Tuning a minibinder against a bacterial STAS domain

The binder covers a largely helical surface of a bacterial STAS domain-containing protein, where hydrophobic side chains lie among small polar residues and basic ones.

Target sequence: MEIKEEPDYKVYYETETATIHFEGTVRLIGANAYVHFTELLDKVLTLESTFPLTADQKPLITVDLKQLNSLNSSGITTLAKFVIKVNQKGNIEMVVQGSKQVSWQKRSLINLKRLMPRLQLEWEE

Starting binder sequence: MRKPRDMTERQKRRFRAELREDPEFVRETREVVEKDTGRPVSDEDAIEVIVWIAQPANPDYADEQ

The predicted pose of the binder on its target:
């Protein structure tokens, strides 16, 4: 399932693993620039019943950022809003997958735990 | 390509102004941080949490367009 494909980036949802993949460079500008990302993220949450389960029998959603080289501040707020929504549902666990080779990710992703303390980070070397 | 850098003070001021235009997001942030810390959190404190999360992810002056 795929929401958007542009010359500089791709965002798509992999149903079997309940993983949202972000790839490339996302630097959208403007008040409505991220509405399609928000719609994809909201749609994915409606599919909670299809998510794989953790050992504790809780649905697990994964956000894969390993191939996301750049994301502007509006993009980060869109991700932050999604993290808040997942936390507010209460029953969904979350993994964010990042790359240690991408400097902004090393410095920013740990701070998402301020919005969801149980959020898990997985790092690619 | 340029290396990522933290937001400048000018970029942070612009970003805070944008966040103030989204009061639902600020409120939701405030509420989850209050739940986590067990202490009252102001709207301005919630804005600073968001700034802290976002400041490393703006490597270019994209807001100069």
């Amino acid at each position: 399932m795929e929401i958007k494909e542009e010359p500089d980036y791709k965002v798509y949802y992999e149903t079997e693993t309940a993983t949202i993949h972000f790839e490339g460079t996302v630097r959208l500008i403007g008040a409505n620039a991220y509405v399609h990302f928000t719609e994809l993220l909201d749609k994915v949450l409606t599919l909670e019943s299809t998510f794989p389960l953790t050992a504790d029998q809780k649905p697990l959603i994964t956000v894969d950022l390993k191939q996301l080289n750049s994301l502007n501040s509006s993009g980060i707020t869109t991700l932050a809003k999604f993290v808040i929504k997942v936390n507010q549902k209460g029953n969904i666990e979350m993994v964010v997958q990042g790359s240690k080779q991408v400097s902004w990710q090393k410095r920013s992703l740990i701070n998402l735990k301020r919005l969801m303390p149980r959020l898990q980070l997985e790092w690619e070397e | 390509m340029r290396k990522p850098r933290d937001m400048t003070e000018r970029q942070k001021r612009r970003f805070r102004a944008e966040l103030r235009e989204d009061p639902e997001f600020v409120r939701e942030t405030r509420e989850v941080v209050e739940k986590d810390t067990g202490r009252p959190v102001s709207d301005e404190d919630a804005i600073e949490v968001i700034v802290w999360i976002a400041q490393p992810a703006n490597p270019d002056y994209a807001d100069e367009q």

The 65-residue binder meets one target helix around Thr77 and Ile84, and another running from Trp104 to Leu115. Each design is compared with the incumbent, the best so far. All structures and outcomes here are computed predictions, untested by experiment.

The Phe25Gln variant is predicted to bind far more weakly than the starting design. Phe25, in the binder's second helix, lies against target Thr77, Ala80, Lys81 and Ile84. With glutamine the binder cannot be placed reliably at all, suggesting that this patch needs a nonpolar ring that an amide cannot replace.

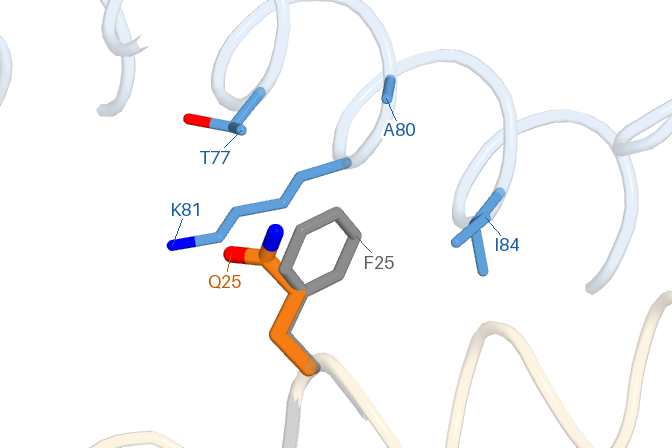
Phe25Gln overlaid on the earlier pose near target Thr77, Ala80, Lys81 and Ile84, with the old side chain gray, the new one orange and target residues blue. Only one of the repeated predictions is pictured each time, with dashes for its possible hydrogen bonds; the discussion ignores those that don't recur across predictions.

Following Phe25Tyr, the binder is predicted to bind more weakly. The ring keeps Thr77, Lys81 and Ile84 but leaves Ala80, while binder Phe15 loses target Ser73 and binder Val32 loses Ile84. Even an added hydroxyl seems to disturb the fit.

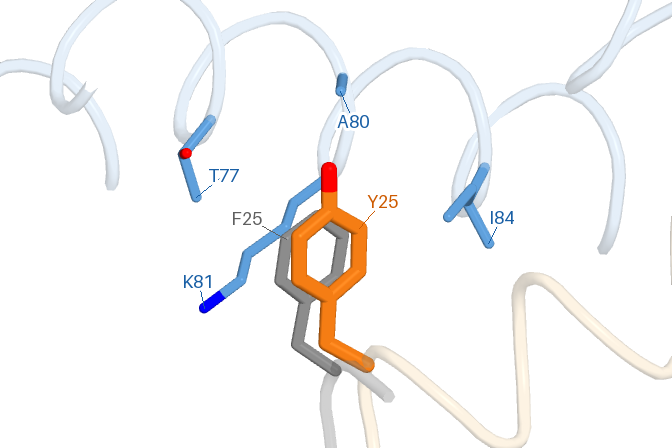
Phe25Tyr beside target Thr77, Ala80, Lys81 and Ile84.

For predicted binding, Pro59Arg together with Gln65Tyr is harmful. Both sit in the binder's tail. Pro59 grazes target Arg27, arginine grazes Arg27 and Ser73, and neither residue at 65 settles on the target. These contacts do not explain the loss, and neither mutation can be singled out.

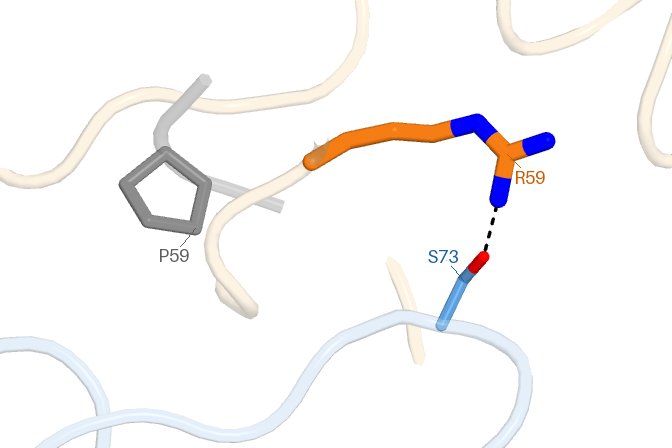
Pro59Arg near target Ser73, with the old binder overlaid on the new pose.

With Trp52Asp, the predicted affinity rises. In the binder's third helix, tryptophan lies against target Asn111 and hydrogen-bonds to it; aspartate instead forms a salt bridge with Arg114. Binder Ile53 gains target Ile76 and Leu112, although binder Pro4 loses Ser103. Removing the bulky ring may let the helix seat better, and this design becomes the incumbent.

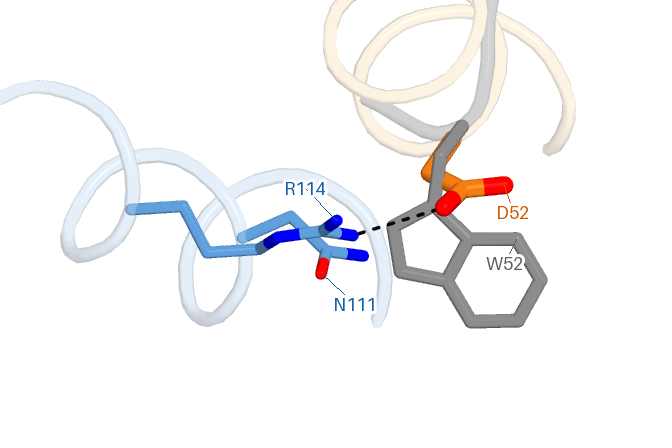
Trp52Asp with target Asn111 and Arg114.

The Phe25Tyr substitution, now on the Asp52 background, reduces predicted affinity. Tyrosine touches Thr77, Lys81 and Ile84 just as phenylalanine does, but binder Ile50 loses target Leu115. Again the hydroxyl appears to cost packing elsewhere.

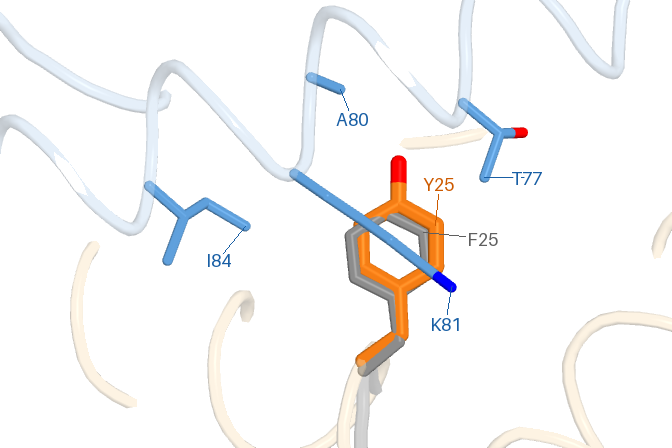
Phe25Tyr on the Asp52 background, with target Thr77, Ala80, Lys81 and Ile84.

As long as Ala54Glu is included, the binder is expected to fall far short of the incumbent. Alanine, in the third helix, only brushes target Ile76. Glutamate presses against Ile76 and Thr77 and hydrogen-bonds to Ser73 and Thr77, but binder Ile53 loses Ile76 and Leu112, and Ile50 loses Leu115. The new bonds probably cannot repay burying a charge and displacing hydrophobic packing.

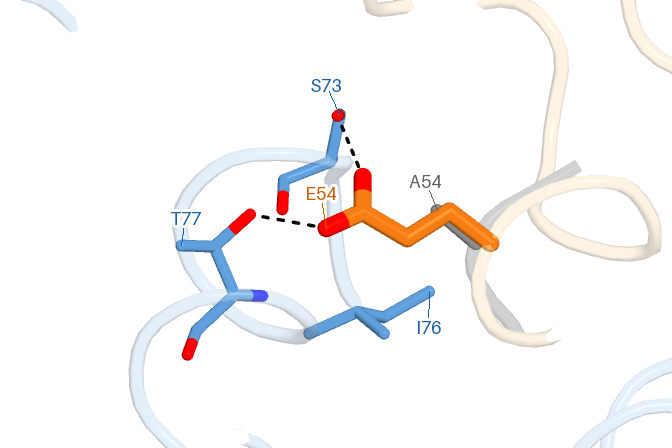
Ala54Glu with target Ser73, Ile76 and Thr77.

The Ala57Val variant is predicted to bind more strongly than the incumbent. In the loop after the third helix, alanine reaches only target Trp104, whereas valine also meets Asn72, Ser73 and Ile76. Its extra methyl groups seem to fill a hollow between the target helices, and Val57 is carried forward.

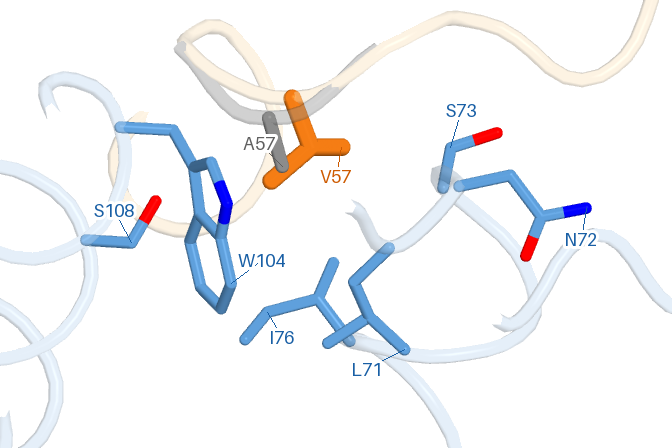
Ala57Val among target Leu71, Asn72, Ser73, Ile76, Trp104 and Ser108.

Following Asp36Arg, the binder is expected to bind about as strongly as before. Aspartate, in the second helix, rests on target Pro117. Arginine keeps that contact, lies along Arg114 and hydrogen-bonds to its backbone, and binder Val32 gains Leu115. Repulsion between the arginines may cancel these gains. The incumbent stays.

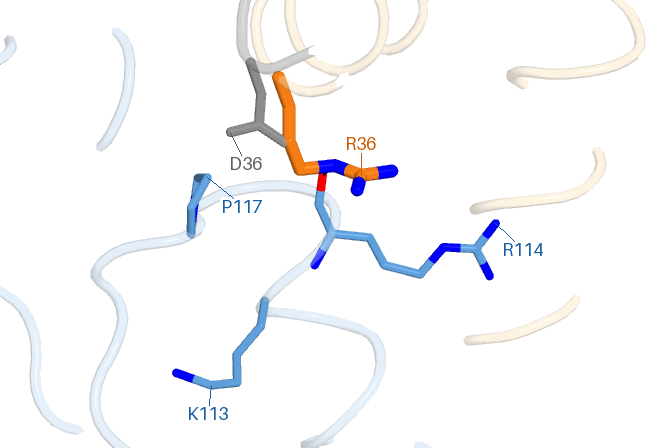
Asp36Arg near target Lys113, Arg114 and Pro117.

For predicted binding, Phe25Trp is detrimental. The larger ring holds Thr77 and Lys81 but loses Ile84. Despite some gains elsewhere, including binder Val32 against target Leu115, the binder's Phe15, Val32 and Ile50 let go of Ser73, Ile84 and Leu115, respectively. The site appears sized for phenylalanine.

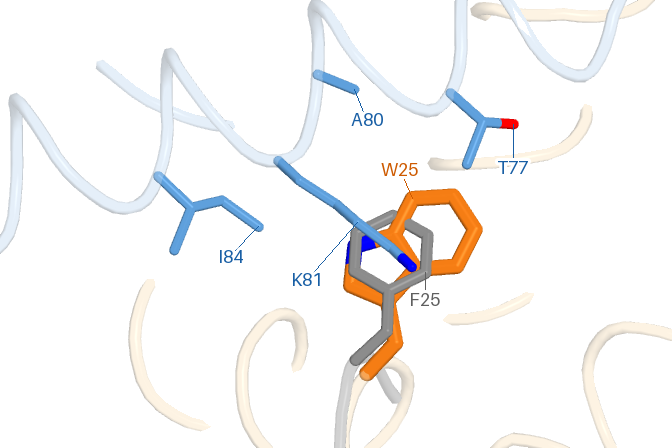
Phe25Trp beside target Thr77, Ala80, Lys81 and Ile84.

With Asp36Ala and Asn58Ile together, the computed affinity rises. Alanine keeps the contact with target Pro117. In the binder's loop, isoleucine gives up asparagine's hydrogen bond to Ser70 and the backbone bond to Leu71, retaining the backbone bond to Ser73. Binder Val32 gains Leu115. Shedding polar groups may make burial cheaper, but the credit cannot be divided. Both mutations enter the incumbent.

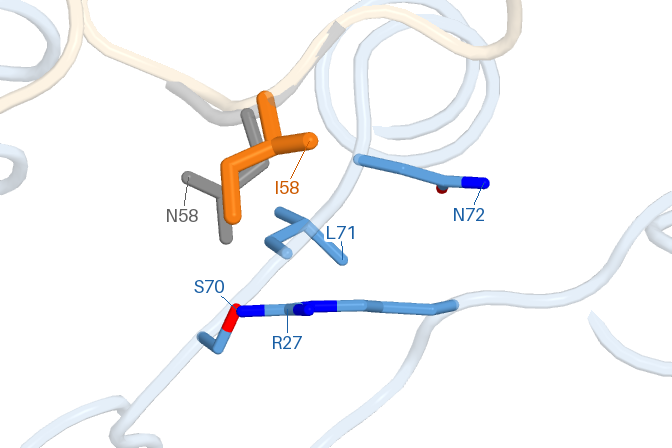
Asn58Ile near target Arg27, Ser70, Leu71 and Asn72.

The Asp52Glu substitution is neutral with respect to predicted affinity. The longer acid loses the salt bridge to target Arg114 and only skims that residue and Asn111. The bridge therefore seems dispensable, and the earlier gain here may owe more to removing tryptophan. Asp52 stays.

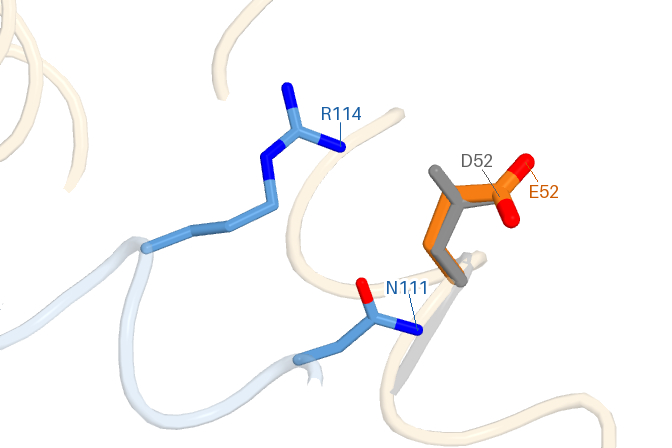
Asp52Glu with target Asn111 and Arg114.

With Ile50Tyr included, the binder is expected to underperform the incumbent badly. Isoleucine in the third helix contacts target Leu115, and tyrosine extends to Ala80 as well. Binder Val49 gains Leu115, but Val32 loses Ile84. The ring probably crowds the space where the binder's helices meet the target.

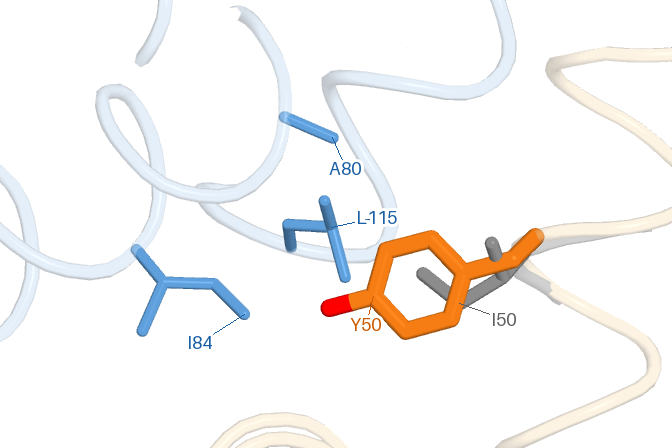
Ile50Tyr with target Ala80, Ile84 and Leu115.

The Pro56Asp variant is expected to bind on par with the incumbent. Like proline, aspartate at this loop position lies against target Trp104 and Arg107, and it adds a salt bridge to Arg107. Competition from water may leave that ion pair worth little. Pro56 is retained.

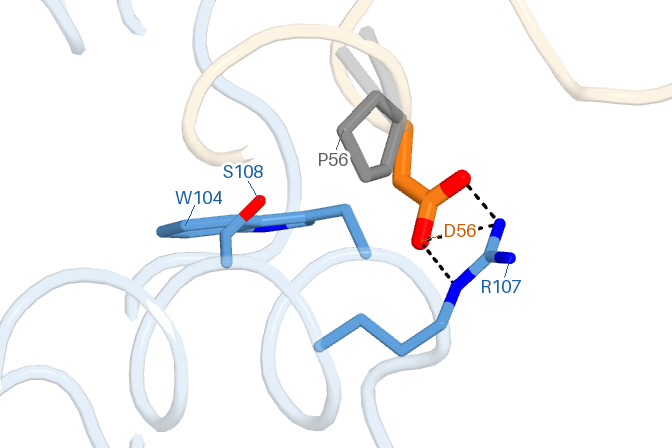
Pro56Asp with target Trp104, Arg107 and Ser108.

Following Pro56Ile, modelled binding is much weaker. Isoleucine still contacts Trp104 and Arg107, and binder Pro4 and Asp52 pick up contacts. However, binder Val57 loses Trp104, Ile50 loses Leu115, and Asp60 loses a backbone hydrogen bond to Ser73. Since aspartate is tolerated, the likely problem is isoleucine's branched bulk rather than the absence of proline.

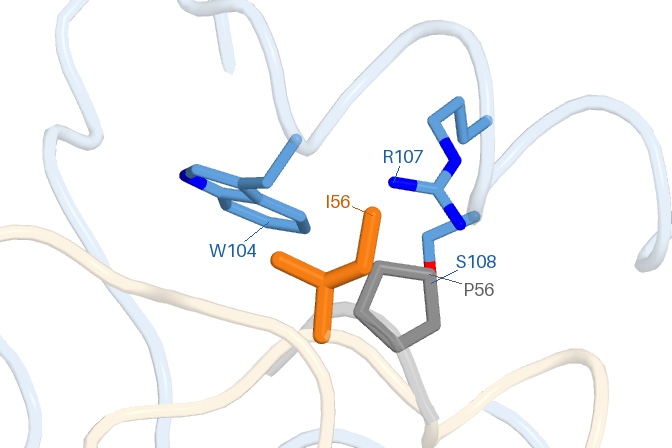
Pro56Ile with target Trp104, Arg107 and Ser108.

For predicted binding, combining Phe15Thr with Thr29Val is very harmful. In the first helix, threonine abandons phenylalanine's contact with target Ser73. In the second, valine settles against Ile84, which Thr29 only brushes. Binder Asp60 trades its hydrogen bonds to Ser73 for simple contact, and Ile50 loses Leu115. Losing the ring is a plausible cause, but neither mutation is tested alone.

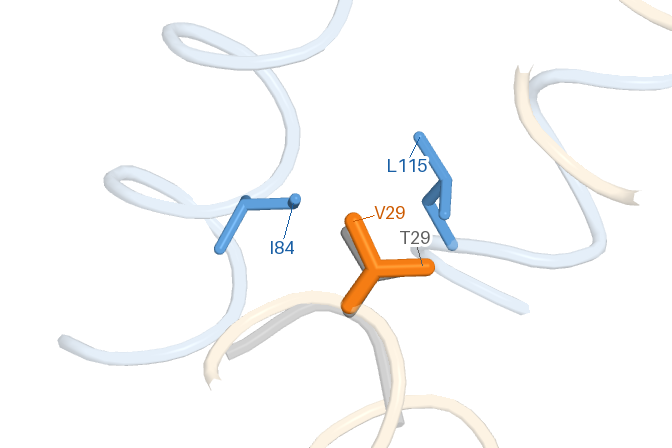
Thr29Val with target Ile84 and Leu115.

With Val57Ala, the predicted affinity falls. Alanine keeps target Asn72 but loses Ser73, Ile76 and Trp104, and a new backbone hydrogen bond from binder Asp52 to Asn111 does not compensate. This reversal supports the idea that valine fills a useful space.

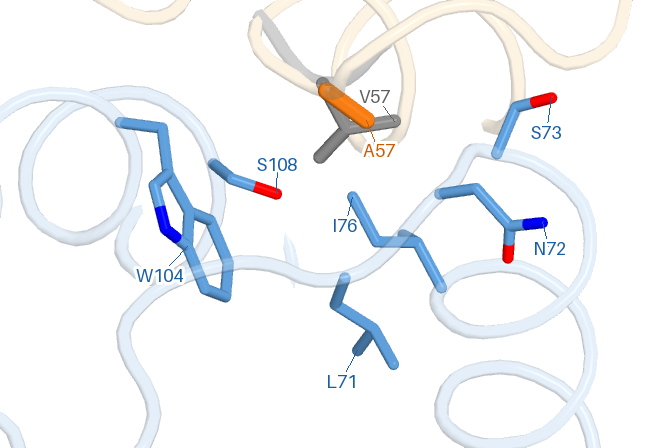
Val57Ala among target Leu71, Asn72, Ser73, Ile76, Trp104 and Ser108.

The best design overall carries Asp36Ala, Trp52Asp, Ala57Val and Asn58Ile. It is predicted to bind far better than the start, with a confidently modelled interface.

Final binder sequence: MRKPRDMTERQKRRFRAELREDPEFVRETREVVEKATGRPVSDEDAIEVIVDIAQPVIPDYADEQ

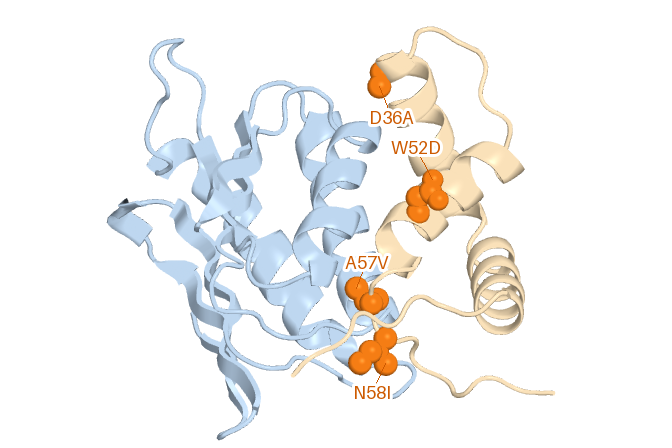
The final complex, with the target pale blue, the binder pale orange and side chains that differ from the start as orange spheres.

For this target, the predictions favor closely fitted hydrophobic side chains. On the binder, that means phenylalanine at 25 against target Thr77, Lys81 and Ile84, and valine at 57 between Ile76 and Trp104. Binder Val32, Ile50 and Ile53 converge on target Leu115, with Ile53 also reaching Ile76 and Leu112. Position 54 is best left small, position 52 does better with either acid than with tryptophan, and position 56 accepts proline or aspartate. Ala36 and Ile58 are supported only as a pair, and Phe15 is prudent to keep.

Polar contacts complete the modelled interface: binder Asp6, Asp22 and Asp52 pair with target Arg107, Lys81 and Arg114, and Asp60 hydrogen-bonds to Asn72, Ser73 and Ser74. Adding such bonds, however, does not reliably improve predicted binding. The predictions argue against glutamine or larger rings at 25, tyrosine at 50, glutamate at 54 and isoleucine at 56, and more generally against buying a local contact at the cost of the surrounding hydrophobic packing.